A tryptophan on one of the target's helices marks the site we are looking at, with tyrosines, a methionine and several acidic side chains spread around it. The target is a cytochrome c domain-containing protein from Gammaproteobacteria, and the binder is a nanobody of 118 residues. Every structure and every change in binding here is a computer prediction, and none is a measurement.

Here is the target: MTVVLASAAIADAGAAPTSIGGGAYTEEQAAAGKALFDRSCSTCHNADYYKTVFQTWRGQPLLYLFEQVMSAMPADNPGSFSDVEYESIMAYVLQITGFPAGDAPLSYSNGTMEEIAIEPAS

And here is the nanobody we start from: QVQLVESGGGLVQAGGSLRLSCAASGSVSSIFVMGWYRQAPGKERELVAAISVIRGRTYYADSVKGRFTISRDNAKNTVYLQMNSLKPEDTAVYYCAALTVDSPDPYWGQGTQVTVSS

Co-folded model of the target and the binder:
């Protein structure tokens, strides 16, 4: 009987952050996102723009930020990056607006962005 | 500037269906998400469903999953909310919303009343 492995795996299913203040991206993702952000749209949208977004969209799903970066970047051909590249850009946006990193990476495909709330930057 | 006009609200018996429409006009090329929010008396406005413009990703509040369907007609810049198996708890003013790349502020329609009688 191998019941123990299934129980241990299920026990951590509910540990995901519930807001961007809870460590919703990894430092590795943000590091990968910096170069993409800087060459894509740093002069169009900067940290101050995204701080305003977080104030206005507070309580809304983090998914909206993903859709925004996808629609805005790169400025000359919006929507042309992969999901992984947009996840990295988004992680960098969270980092430069002052939100903490955590252990679980951002992922568009697993649906967790719908369950992570935006909150105002400090 | 974006203008949003909702239609399709009304009174319906529990278990019934309604279809809401929202037509966008003005600077519609800047819209990246359209969606529906609702507000019942004494409650905060809550997200019901949204759809992305570029990838068509659909998103639903848990309370409406499996009952409501959002869709978009790209040619008409119009989103629809098909609401099936309606419950009295769905009674609210339903607002169309659009997010644009040019402004952190959403654009809102004037709202359409949905009333579900038991």
């Amino acid at each position: 009987m191998t019941v123990v492995l299934a129980s241990a795996a299920i026990a951590d299913a509910g540990a995901a952050p519930t807001s961007i203040g809870g460590g919703a991206y990894t430092e590795e993702q943000a590091a990968a996102g910096k170069a993409l952000f800087d060459r894509s749209c740093s002069t169009c949208h900067n940290a101050d723009y995204y701080k305003t977004v977080f104030q206005t969209w507070r309580g809304q799903p983090l998914l909206y930020l993903f859709e925004q970066v996808m629609s805005a970047m790169p400025a000359d051909n919006p929507g042309s990056f992969s999901d992984v590249e947009y996840e990295s850009i988004m992680a960098y946006v969270l980092q430069i607006t002052g939100f903490p990193a955590g252990d679980a990476p951002l992922s568009y495909s697993n649906g967790t962005m719908e369950e992570i709330a935006i909150e105002p930057a400090s | 500037q974006v203008q949003l006009v909702e239609s399709g609200g009304g009174l319906v018996q529990a278990g019934g269906s309604l279809r809401l429409s929202c037509a966008a006009s003005g600077s519609v090329s800047s819209i990246f998400v359209m969606g529906w929010y609702r507000q019942a008396p004494g409650k905060e406005r809550e997200l019901v469903a949204a759809i992305s413009v570029i990838r068509g990703r659909t998103y639903y509040a848990d309370s409406v999953k499996g009952r409501f369907t959002i869709s978009r007609d790209n040619a008409k810049n119009t989103v629809y909310l098909q609401m099936n198996s309606l419950k009295p708890e769905d009674t609210a003013v339903y607002y169309c919303a659009a997010l644009t790349v040019d402004s952190p502020d959403p654009y809102w329609g004037q709202g359409t009343q949905v009333t579900v009688s038991s």

Numbering runs sequentially along each chain, with no antibody scheme, and every substitution is in the binder. Initially, the binder's CDR1 sets F32 against the target's W57, E67, Q68 and S71. CDR2 reaches M70, D83, Y108 and E114, while CDR3 lies along the helical stretch from Y49 to W57. We compare each mutant with the parent sequence, meaning the best design so far.

Once R55F is introduced in CDR2, the predicted interaction weakens sharply. The arginine rests on the target's M70 and forms a salt bridge with D83; phenylalanine does neither and lies against E67 instead. The binder's Y37 also loses its hydrogen bond to the target's Y64. An uncharged ring is probably a poor replacement for the acid's partner.

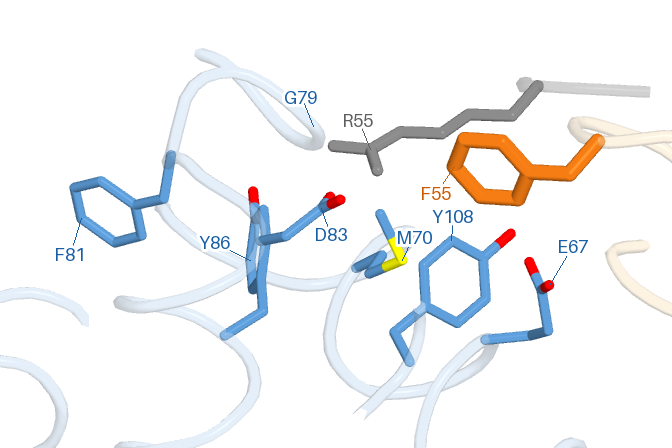
R55F near the target's E67, M70 and D83, with the old side chain gray, the new one orange and target residues blue. Dashes in these pictures mark polar contacts in a single prediction; the text counts only contacts that most of the models share.

Predicted binding under Y59K, L99I and V101S together is severely impaired. In the parent sequence, these positions touch the target's E114, W57 and Y64, and S71, respectively. The model cannot place the mutant with confidence, so we have no new contacts to read and cannot single out a cause.

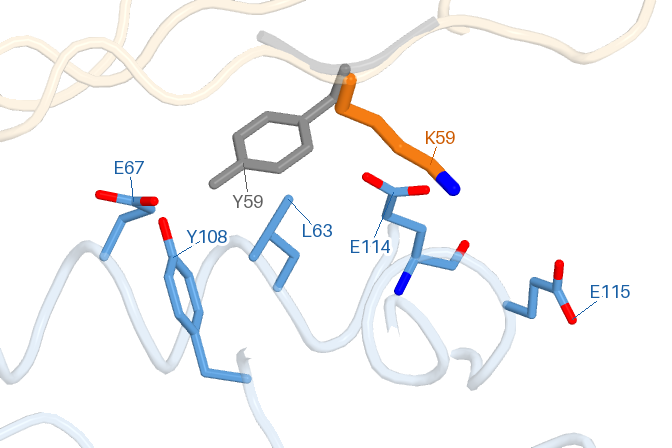
Y59K laid onto the earlier design's pose, near the target's L63, E114 and E115.

If I54V, L99I and P104Y are engineered into this binder, the target is expected to find it a far looser partner. The binder's I54 normally meets the target's M70 and S71, and P104 sits on T52 and V53. No reliable pose emerges. L99I is shared with the previous mutant, which makes it a suspect, but we never see it alone.

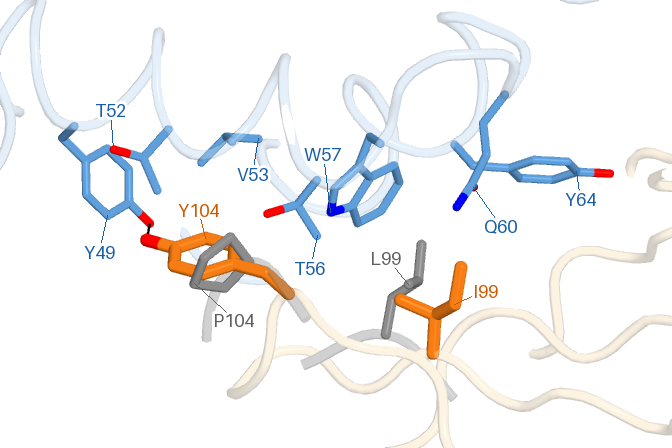
P104Y and L99I with the target's T52, V53, W57 and Y64.

R57Y leaves the nanobody a much weaker binder in the prediction. This CDR2 arginine lies against the target's Y108, hydrogen-bonds to its backbone and pairs with E114. The mutant's placement is uncertain, but tyrosine cannot form that salt bridge, a plausible reason for the loss.

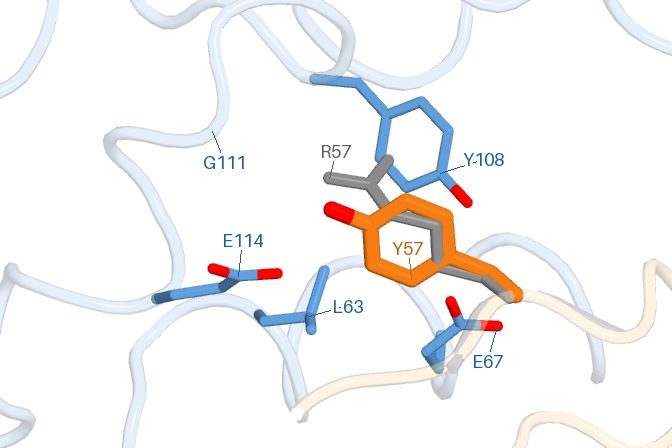
R57Y laid onto the earlier design's pose, beside the target's Y108 and E114.

Once S52N is made, the modelled interaction falls away steeply. The small CDR2 serine sits against the target's E67, and with asparagine there is no dependable pose. The contacts do not explain so large an effect.

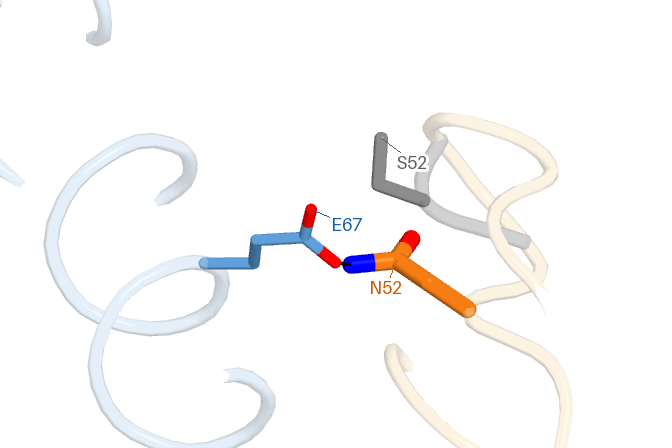
S52N next to the target's E67.

Computed binding under V101A is badly impaired, again without a trustworthy pose. This CDR3 valine touches the target's S71, and its backbone hydrogen-bonds to Y49. Alanine has the same backbone groups, so the missing nonpolar bulk is the likelier cause.

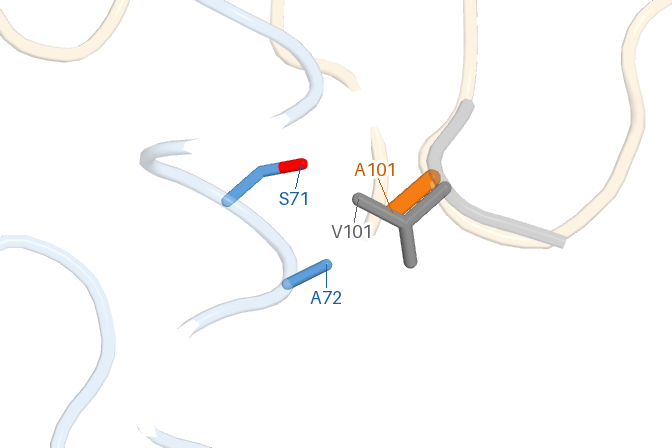
V101A beside the target's S71 and A72.

If we engineer in F32L, S52R and P104V, the target is predicted to find a much looser partner. These alter the binder's contacts around the target's W57, E67 and V53 all at once, and with the complex unresolved we cannot divide the blame.

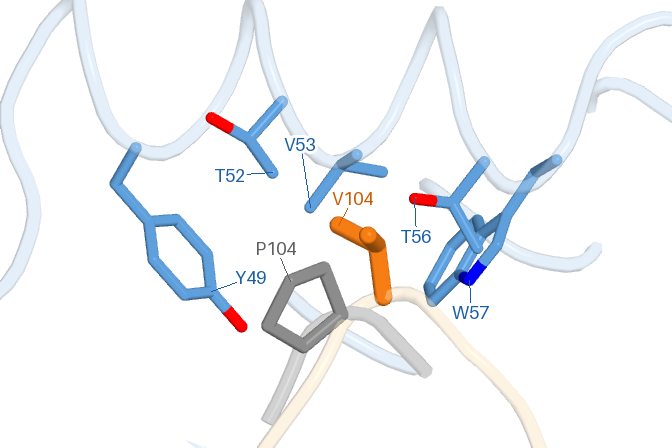
P104V laid onto the earlier design's pose, near the target's T52, V53 and W57.

F32L alone leaves us with a far weaker predicted binder and no convincing pose. So this substitution could account for the previous result by itself. Leucine is still hydrophobic, but presumably cannot span the target's W57, E67, Q68 and S71 as the flat ring does.

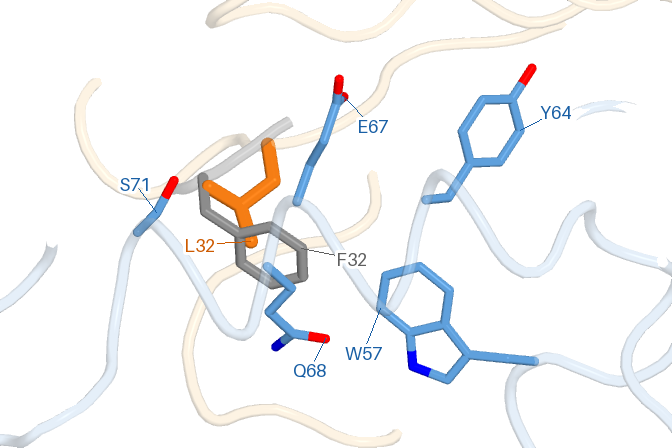
F32L among the target's W57, Y64, E67, Q68 and S71.

Once I54K is introduced, the predicted interaction strengthens. Isoleucine touches the target's M70 and S71, while lysine keeps only M70, which its long carbon chain can lie against. Elsewhere, the binder's L47 picks up the target's Q60, and A50 picks up Y64. The lysine forms no salt bridge, so the benefit may come from a small resettling of the interface. This mutant becomes the parent sequence.

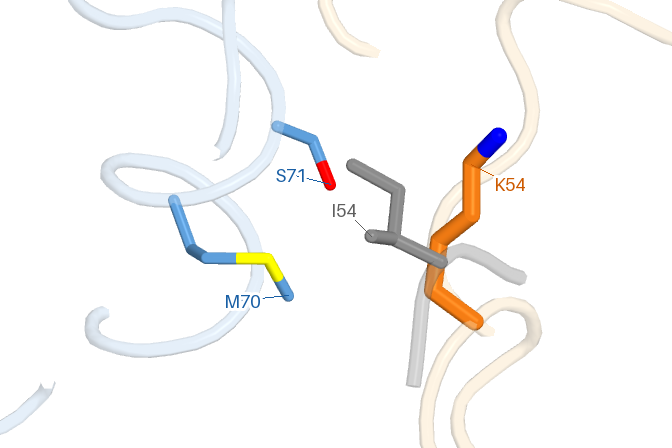
I54K with the target's M70 and S71.

Modelled binding under S52M is essentially preserved. Methionine extends the serine's contact with the target's E67 to L63 and Y64, and the binder's K54 gains a backbone hydrogen bond to E67. A long, flexible chain apparently fits, but the extra contact brings no clear advantage, and we keep serine.

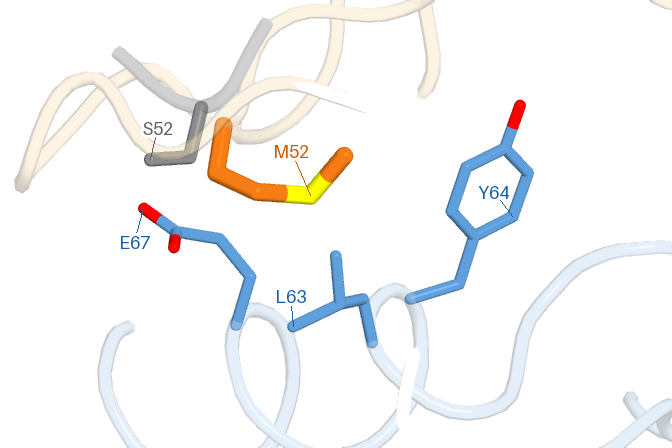
S52M near the target's L63, Y64 and E67.

If R57M, S103I and P104Y go in together, the target should, by prediction, find a far looser partner. Methionine lacks the charge that pairs with the target's E114, S103 only grazes Y49 in the parent sequence, and tyrosine puts a large ring where proline meets Y49, T52 and V53. The pose is unreliable, and any of these changes could contribute.

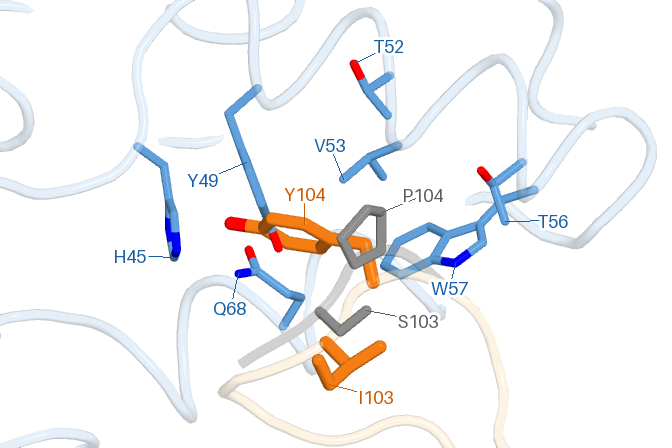
P104Y and S103I laid onto the earlier design's pose, near the target's Y49, T52, V53 and W57.

Y59L leaves the nanobody a stronger binder in the model. At this CDR2 position, leucine keeps the tyrosine's contacts with the target's P61 and E114 and adds L63, suggesting that a compact aliphatic group suits this partly nonpolar patch. The binder's V101 gains a backbone hydrogen bond to the target's Y49, although L47 leaves Q60 and K65 loses a salt bridge to E115. We carry Y59L forward alongside I54K.

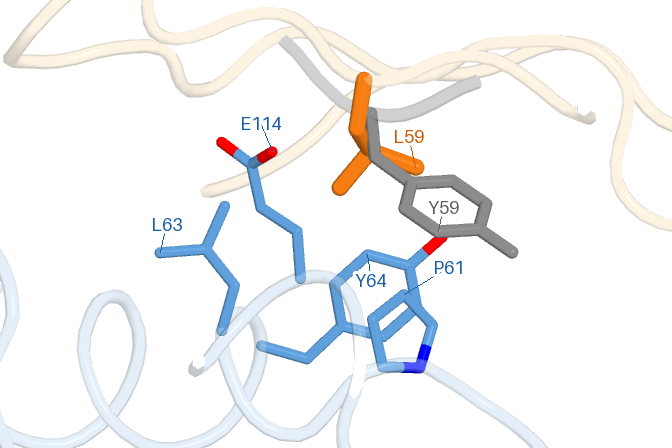
Y59L with the target's P61, L63, Y64 and E114.

Once S52G, P104A and P106F are introduced together, the computed interaction grows stronger. Glycine gives up the serine's hydrogen bond to the target's E67 and hardly reaches it. In CDR3, A104 loses Y49 but keeps T52, V53 and the backbone hydrogen bond to W57, and adds another to T56; unlike proline, alanine has a backbone NH to offer. Where P106 touches T56, F106 lies against W57, Q60 and Y64, and the binder's V101 gains a backbone hydrogen bond to Q68. The aromatic packing is an appealing explanation, but nothing isolates it. All three join the parent sequence.

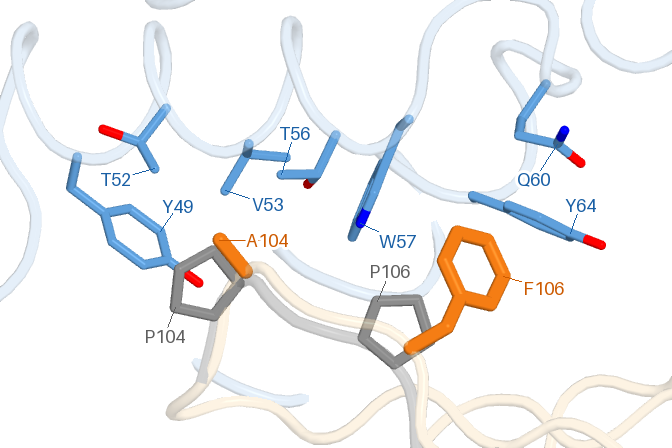
P104A and P106F with the target's T52, V53, T56, W57, Q60 and Y64.

Predicted binding under V101L is about preserved. Leucine keeps the target's S71 and A72 and presses against Q68, but the backbone hydrogen bonds to Y49 and Q68 disappear. Recalling alanine, we can infer that this position needs some hydrophobic bulk and gains little from more. Valine stays.

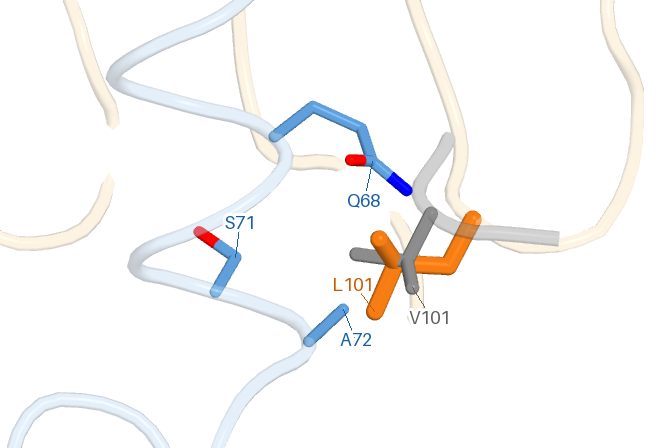
V101L beside the target's Q68, S71 and A72.

If G52Q is engineered in, the target is expected to find a looser partner. Glutamine makes fuller contact with the target's E67 than glycine does, but the binder's V101 loses both A72 and its hydrogen bond to Y49. The cost may therefore be paid across the interface, in CDR3.

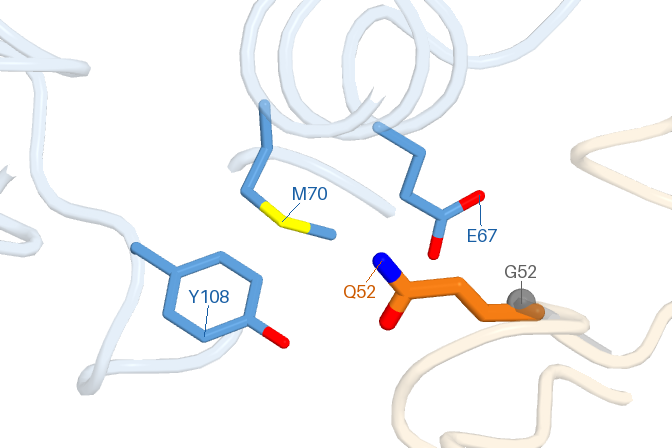
G52Q near the target's E67, M70 and Y108.

G52V leaves a weaker predicted binder. Valine also meets the target's E67, while the binder's V33 loses that residue and F32 trades S71 for Y64. The branched side chain may nudge CDR1 out of place. Since methionine was tolerated in an earlier parent sequence, size alone does not explain position 52.

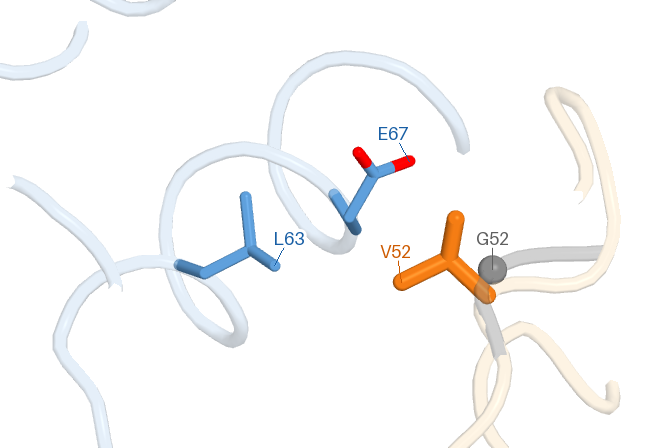
G52V beside the target's L63 and E67.

Once R57Y, L59G and F106L are combined, the modelled interaction weakens drastically, with no credible pose. We remove the charge facing the target's E114, the side chain on P61 and L63, and the ring against W57 and Y64. R57Y was very damaging alone, so we learn little about the other two.

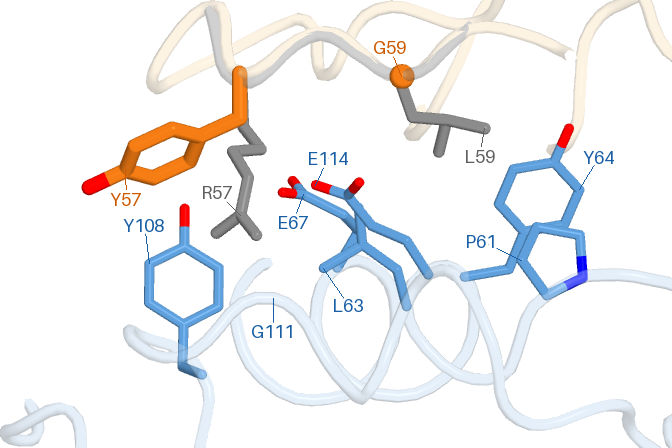
R57Y and L59G laid onto the earlier design's pose, near the target's P61, L63, Y108 and E114.

The best design overall carries S52G, I54K, Y59L, P104A and P106F. It is predicted to bind far better than the starting nanobody, and its interface is modelled with confidence.

Here is its sequence: QVQLVESGGGLVQAGGSLRLSCAASGSVSSIFVMGWYRQAPGKERELVAAIGVKRGRTLYADSVKGRFTISRDNAKNTVYLQMNSLKPEDTAVYYCAALTVDSADFYWGQGTQVTVSS

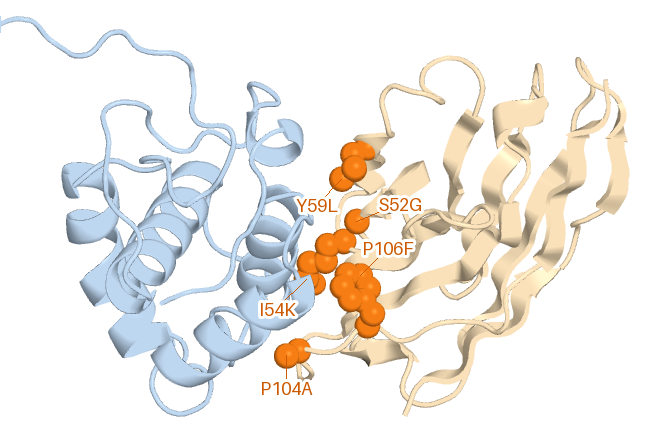
The whole final complex, with the target pale blue, the binder pale orange and side chains that differ from the start as orange spheres.

So what does this target want? The predictions favor an aromatic ring at binder position 32, against the target's W57 and the E67 to S71 stretch, and arginines at 55 and 57, facing D83 and E114. They favor lysine at 54 over M70, leucine at 59 on P61 and L63, and valine or leucine at 101 by S71 and A72. Glycine at 52, alanine at 104 and phenylalanine at 106 are favored as a set, with L99 and the framework's Y37 retained around the target's Y64.

They argue against replacing either arginine with an aromatic residue, shrinking F32 or V101, and putting asparagine, glutamine or valine at 52. Isoleucine at 99 and tyrosine at 104 deserve caution, though both appear only in combinations. And as position 52 shows, touching more of the target is not enough to improve predicted binding.